# Mutations in a nanobody against an HTH merR-type domain-containing protein

The target, an HTH merR-type domain-containing protein from Eubacteriales: MNREEIILRYQLSEDLLDAYLALGFQENNREDLELWMTLKQIGFDQNEMKTYMLLSKQAERTQGCRLKMLQKQRVKLLDEIHRGQACLDKVDYLKHMLQKERQLG

The starting binder, a nanobody (VHH): QVQLQESGGGLVQAGGSLRLSCAVSGSNPFFLFKDWYRQAPGKQRELVASLIVEDFEDYADSVKGRFTITRDNAKNTVYLQMNSLKPEDTAVYYCHAVQFDPENGGKSTEYWGQGTQVTVSS

Structure prediction before any mutation:
């Protein structure tokens, strides 16, 4: 794949692709590119993405570190889900109150 | 070029303490690992403590609870605090660092210090 094909296929910004390449990863390695984009999608910042990719190349010694990074992100995502659920409850309450007002009119 | 220099070794009685230092000179690169190894006479060099990406500490079982790896980034120095020393801790202690090098086909570059002698007497 050339540069333009990678940008379109993975919906990468040029800045993200340049950061990936600056670490020495290859444009033609689909597994590494997919991991890079997955880390972005789960909400890692660019420094966290770079660290995780470098650790992945020393897989035997870094499982603990990588698991710790993912567990921290998992907790953050669960908190966001719970906040979203709380907001949905408030929306549903307001919708219910509005429906009651219309029935009286 | 990166160079590692150990200091702080010496003779100490069993139950005593020492702190080893590893000064890192040269450019200020990012290291994946900063480690302490040791080698006793007639034995293979063994990993004692590791600091992974500045955050994750790992220790050999034989030193867990007695040794602590720390860092001072302002001085580019890694320390090994050794407490409750035993005669079996007698060895040459080596500083070791691993840097990811994308320019070398994605291979890691390893750096070793010259070693510092620790002798623990009964």
């Amino acid at each position: 794949m050339n540069r333009e094909e990678i940008i379109l296929r993975y919906q990468l910004s040029e800045d993200l692709l340049d950061a990936y390449l600056a670490l020495g990863f290859q444009e033609n390695n689909r597994e590494d590119l997919e991991l890079w984009m997955t880390l972005k999608q789960i909400g890692f910042d660019q420094n966290e993405m770079k660290t995780y990719m470098l650790l992945s190349k020393q897989a035997e010694r870094t499982q603990g570190c990588r698991l710790k990074m993912l567990q921290k992100q998992r907790v953050k995502l669960l908190d966001e889900i719970h906040r979203g659920q709380a907001c949905l409850d408030k929306v549903d309450y307001l919708k219910h109150m509005l429906q009651k007002e219309r029935q009286l009119g | 070029q990166v160079q590692l220099q150990e200091s702080g070794g010496g003779l100490v009685q069993a139950g005593g303490s020492l702190r080893l230092s590893c000064a890192v000179s040269g450019s200020n690169p990012f290291f994946l690992f900063k480690d302490w190894y040791r080698q006793a006479p007639g034995k293979q060099r063994e990993l004692v403590a590791s600091l992974i990406v500045e955050d994750f500490e790992d220790y050999a079982d034989s030193v867990k609870g007695r040794f602590t790896i720390t860092r001072d980034n302002a001085k580019n120095t890694v320390y090994l605090q050794m407490n409750s020393l035993k005669p079996e801790d007698t060895a040459v202690y080596y500083c070791h660092a691993v840097q990811f090098d994308p320019e070398n086909g994605g291979k890691s570059t390893e750096y070793w210090g010259q070693g510092t002698q620790v002798t623990v007497s009964s």

The site is mostly helical. Binder D35 forms a salt bridge with target R61, which also hydrogen-bonds to binder S50 and lies against binder F33. Binder L32, I52, V53, F56 and F100 cover a largely nonpolar surface that includes target L23, L54, L55 and C65. Numbering runs sequentially along each chain and follows no antibody scheme.

All structures and binding effects are computed, with none measured by experiment. Each round mutates the working design, the best so far, and is compared with it.

Round 1. F100W enlarges a CDR3 ring that rests on target L23 and L54. Predicted binding is improved, and the mutation is kept. W100 retains target L54, reaches F25 and hydrogen-bonds to the L23 backbone, while binder F56 shifts from target G64 to M69. The indole probably helps by adding a donor that phenylalanine lacks.

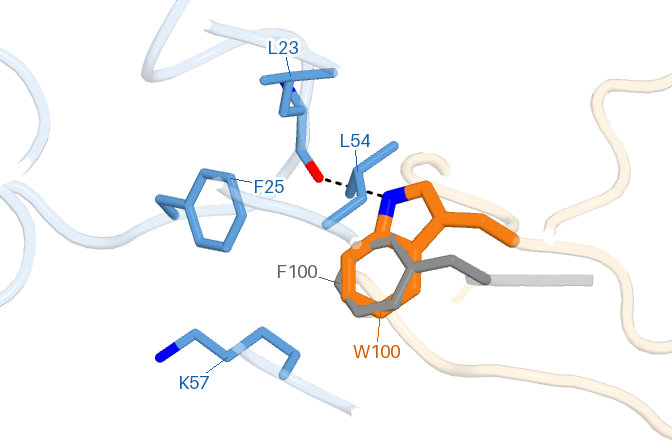
F100W beside target L23, F25, L54 and K57, with the old side chain gray, the new one orange and target residues blue. In every panel, a dashed line is a polar contact in that particular model; the text goes by what most predictions agree on, which may be fewer bonds.

Round 2. F33N, D35F and G106L replace the ring against target Q58, R61 and T62, the acid paired with R61, and a glycine grazing target L23 and G24. The variant ranks far worse and is dropped. It has no reliable pose. Losing two partners of R61 is a plausible cause, though the effects cannot be separated.

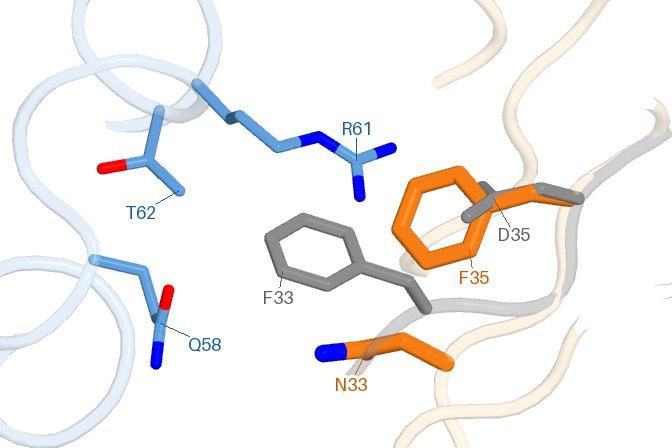
F33N and D35F, laid onto the earlier design's pose, with target Q58, R61 and T62.

Round 3. I52L moves the branch point of a CDR2 side chain touching target C65. Predicted binding is reduced, so I52 stays. The binder cannot be placed with confidence. Since size and hydrophobicity hardly change, shape appears to matter here.

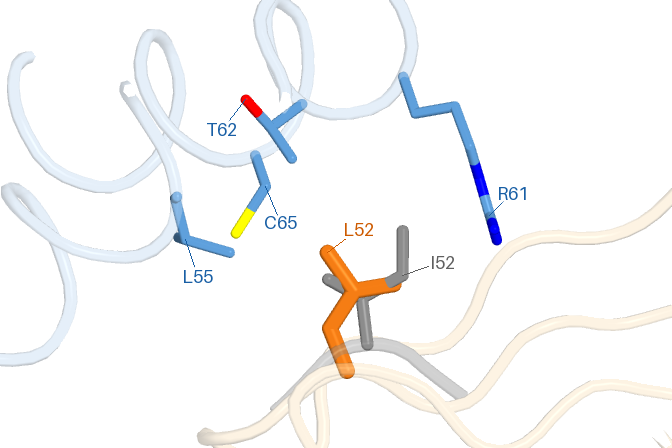
I52L with target L55, R61, T62 and C65.

Round 4. L32E, V53T and S108G alter, respectively, a contact with target L54, contacts with target T51 and L55, and a hydrogen bond to target Q58. The modelled interface deteriorates sharply, and none is kept. No dependable pose emerges. Added charge and polarity beside the target leucines may be costly, as may the lost hydroxyl at 108.

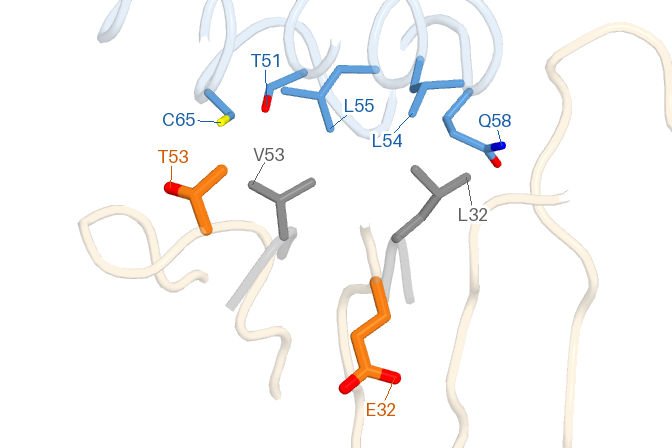
V53T and L32E with target T51, L54, L55, Q58 and C65.

Round 5. F30Y adds a hydroxyl to a ring on target L54, F33V removes the ring against target Q58, R61 and T62, and S50N changes a hydrogen-bond partner of R61. This combination ranks far worse and is discarded. Its pose is uncertain, but disruption around R61 is again a possible explanation.

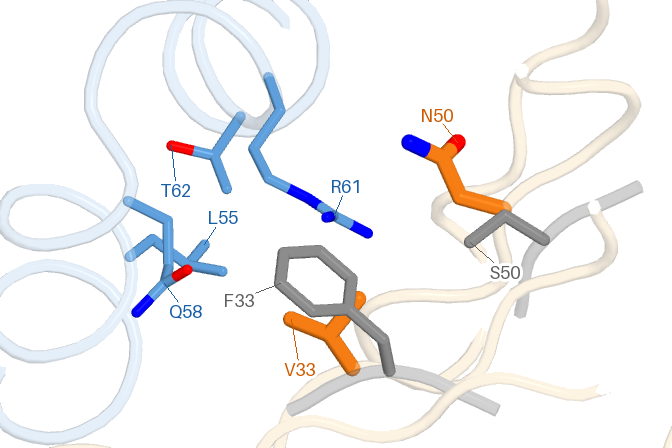
F33V and S50N with target L55, Q58, R61 and T62.

Round 6. F56S shrinks a CDR2 residue covering target C65, K68 and M69. Predicted binding is reduced, and F56 remains. Serine only brushes C65 and K68, suggesting that the ring supplies useful nonpolar coverage of this helix.

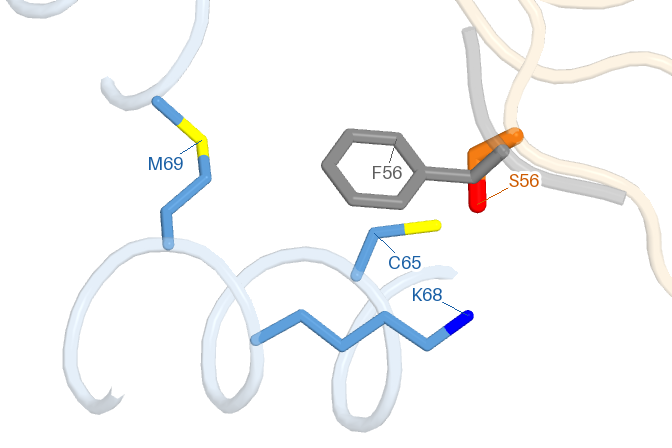
F56S with target C65, K68 and M69.

Round 7. L32I reshapes a CDR1 side chain lying on target L54. The variant ranks better and becomes the working design. I32 sits against target Q58 instead, and binder V53 loses target T51. The β-branched residue may suit the loop, but the contacts alone do not explain the gain.

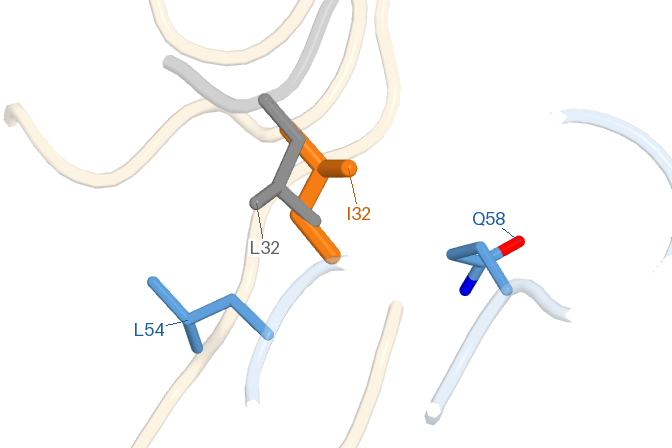
L32I with target L54 and Q58.

Round 8. P29G and F30I change CDR1 residues that currently lack steady contacts, while W100R replaces the indole bonded to the target L23 backbone and touching F25, L54 and K57. The modelled interface improves, and all three carry forward. R100 preserves the backbone bond and the F25 contact. Binder I30 meets target L23 and L54, and binder I32 also reaches L54. CDR1 may be taking over nonpolar coverage from CDR3, although no single mutation can be credited.

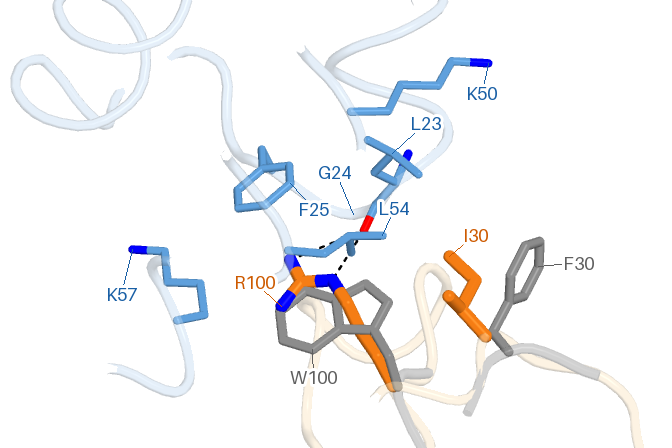
W100R and F30I with target L23, G24, F25, K50, L54 and K57.

Round 9. H96W enlarges a residue at the base of CDR3 with no persistent target contact. Predicted binding is greatly reduced, so H96 stays. Tryptophan makes only marginal contact with target R61. It might crowd the neighboring binder residues, but the contacts do not establish a cause.

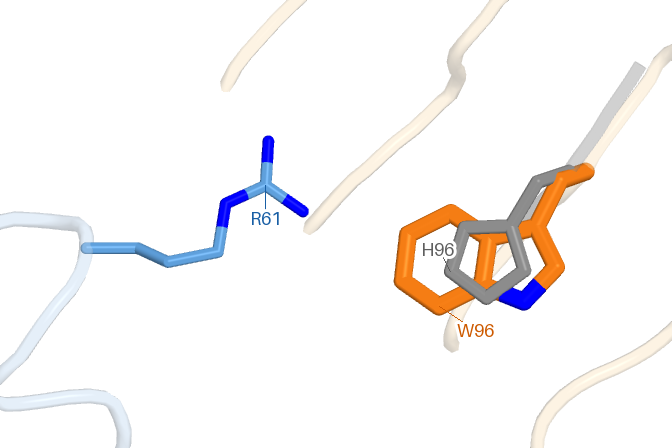
H96W with target R61.

Round 10. I30K puts a charge where isoleucine meets target L23 and L54, while D35K and S50L replace both polar partners of target R61. The variant ranks far worse and is set aside. No reliable pose is found. Repulsion from R61, a lost hydrogen bond and charge on a nonpolar patch could each contribute.

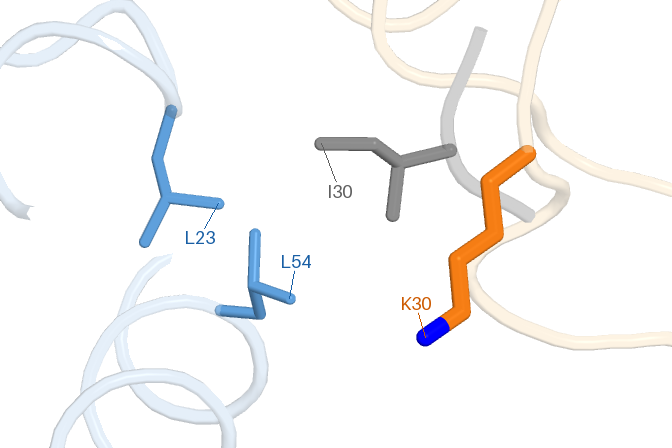
I30K, laid onto the earlier design's pose, with target L23 and L54.

Round 11. F33V, now alone, removes the ring against target Q58, R61 and T62. The modelled interface deteriorates severely, and F33 is retained. This one mutation is enough to leave the pose uncertain, probably because valine cannot reproduce the broad, flat surface offered to these side chains.

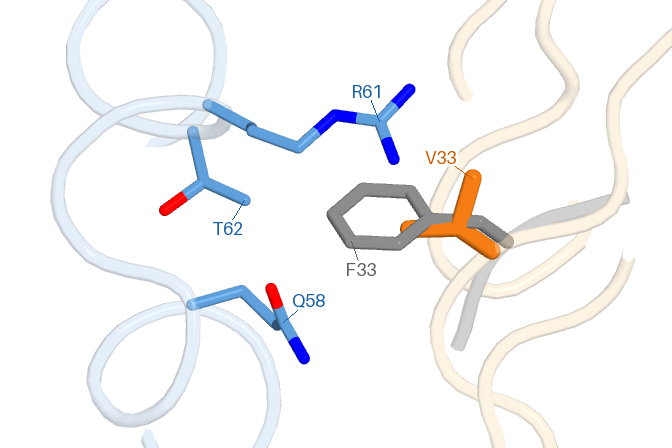
F33V with target Q58, R61 and T62.

Round 12. S108Q lengthens a CDR3 residue hydrogen-bonded to target Q58. Predicted binding is essentially unchanged, and the working design keeps serine. Glutamine also bonds to Q58, so either polar side chain seems adequate.

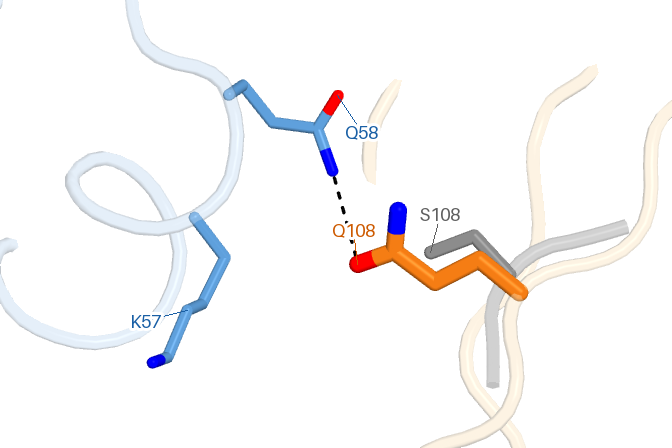
S108Q with target K57 and Q58.

Round 13. G106E adds an acidic side chain where CDR3 skims target G24. The variant ranks far worse and is dropped. E106 forms a salt bridge with target K57 and a hydrogen bond to target N29, but approaches the like charge of target D32, and binder P102 loses target L23. Repulsion or an altered loop shape may outweigh the new bonds.

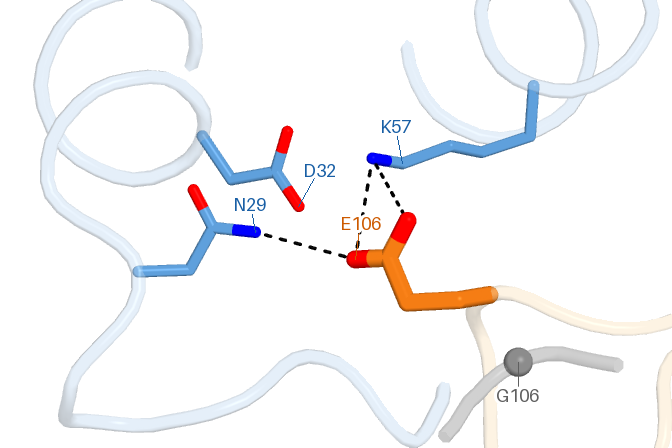
G106E, with the old binder laid onto the new pose, beside target N29, D32 and K57.

Round 14. D55L, D58E and V98N change peripheral binder residues: D55 grazes target T51, D58 has no steady partner, and V98 grazes target Q58. Predicted binding is improved, and all three join the working design. Binder L55 and N98 keep the same faint contacts, and binder E58 just reaches target C65. These small differences neither explain the gain nor show which mutation supplies it.

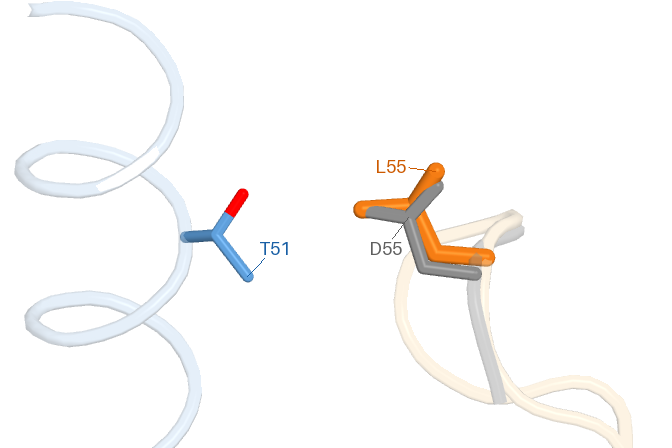
Binder D55L with target T51.

Round 15. R100F restores the original ring in place of an arginine that touches target F25 and now bonds to the backbones of L23 and G24. It ranks worse, so R100 remains. Phenylalanine contacts target F25 and L54 but makes neither bond, while binder I32 loses L54 and binder P102 loses L23. Together with round 1, this suggests that donating hydrogen bonds to the target backbone is valuable here.

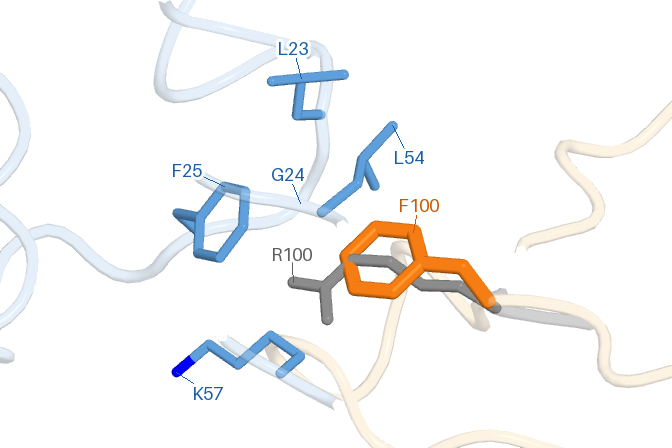
R100F with target L23, G24, F25, L54 and K57.

Round 16. F33N, E58A and G106T replace the ring on target Q58, R61 and T62 and two residues lightly touching target C65 and G24, respectively. Predicted binding is greatly reduced, and none is adopted. The pose is unresolved. Loss of F33 could suffice, given round 11, but the other mutations may contribute.

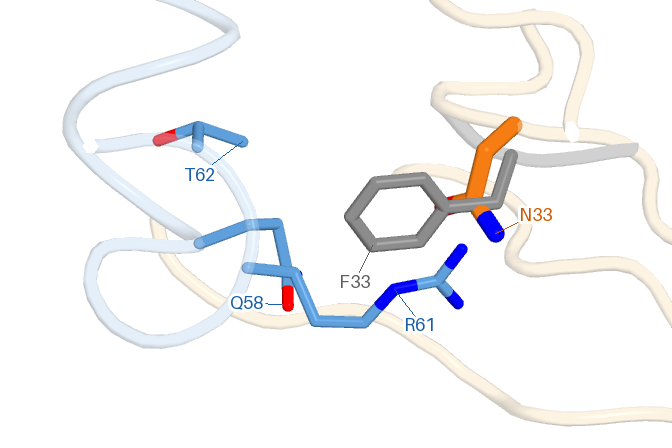
F33N, laid onto the earlier design's pose, with target Q58, R61 and T62.

Round 17. S108Q replaces the serine bonded to target Q58, this time in the updated working design. The ranking is about the same, and S108 stays. Glutamine keeps the bond and also lies against Q58, added contact that brings no evident benefit.

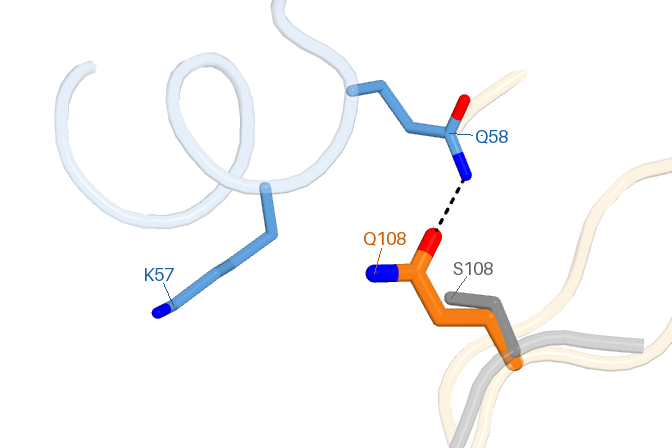
S108Q beside target K57 and Q58.

Round 18. S50Y puts a large ring in place of the small side chain hydrogen-bonded to target R61. The modelled interface deteriorates markedly, so serine is retained. Tyrosine leans on R61 without the bond, and binder E58 gains a salt bridge with target K68. Neither appears to compensate for losing a compact polar partner of R61.

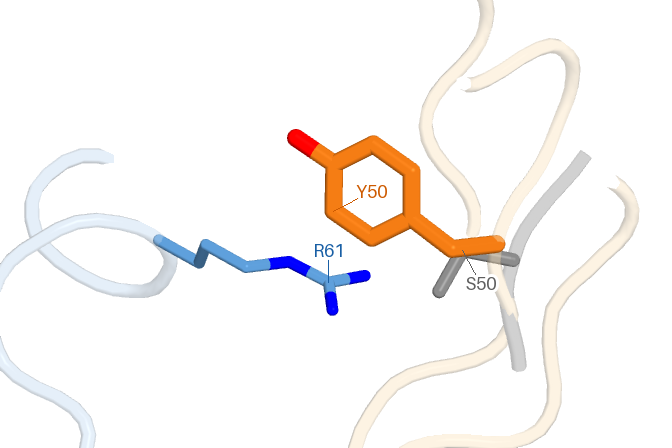
S50Y with target R61.

Round 19. G106L, this time alone, adds a nonpolar side chain to the glycine grazing target G24. The variant ranks far worse and is discarded. Leucine reaches target F25 and K57, and binder F56 gains target K68, but binder R100 loses its F25 contact and its bond to the G24 backbone. As with glutamate, a side chain here seems to displace other CDR3 contacts.

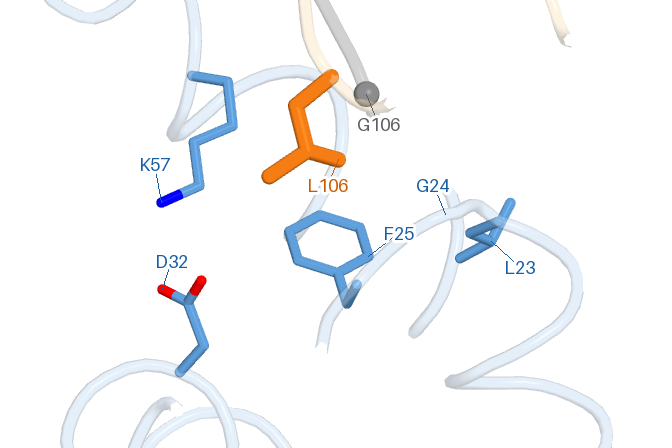
G106L with target L23, G24, F25, D32 and K57.

The best design overall is the one from round 14, carrying P29G, F30I, L32I, D55L, D58E, V98N and F100R. It ranks far better than the start, and its interface is predicted with moderate confidence.

Its sequence: QVQLQESGGGLVQAGGSLRLSCAVSGSNGIFIFKDWYRQAPGKQRELVASLIVELFEEYADSVKGRFTITRDNAKNTVYLQMNSLKPEDTAVYYCHANQRDPENGGKSTEYWGQGTQVTVSS

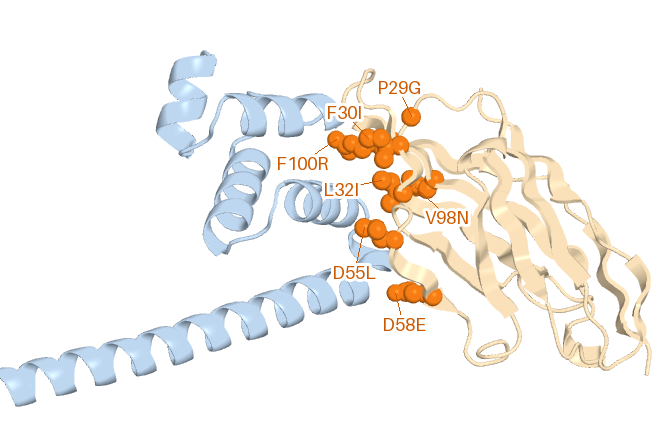
The whole final complex, with the target pale blue, the binder pale orange and side chains that differ from the start as orange spheres.

The predictions favor a binder that surrounds target R61 with an aromatic ring at position 33, an acid at 35 and a small hydrogen-bonding residue at 50. Single mutations support F33 and S50, whereas the case for D35 rests on its salt bridge and on combined mutations. They also favor nonpolar coverage nearby: binder I30 and I32 around target L54, binder V53 on target L55, and binder I52 and F56 on target C65, with the ring extending to M69. In CDR3, the preferred arrangement is a donor such as arginine at 100 for the target L23 and G24 backbone, P102 against L23, and glycine at 106. Either serine or glutamine at 108 serves target Q58.

The predictions disfavor removing the rings at binder 33 and 56, changing the branching at 52, and adding bulk at 50, 96 or 106. Charges facing the target leucines also look unfavorable, though they appear only in combinations. New contacts, even salt bridges, bring no predicted gain in these variants when they come at the cost of those around target R61 or L23 to F25.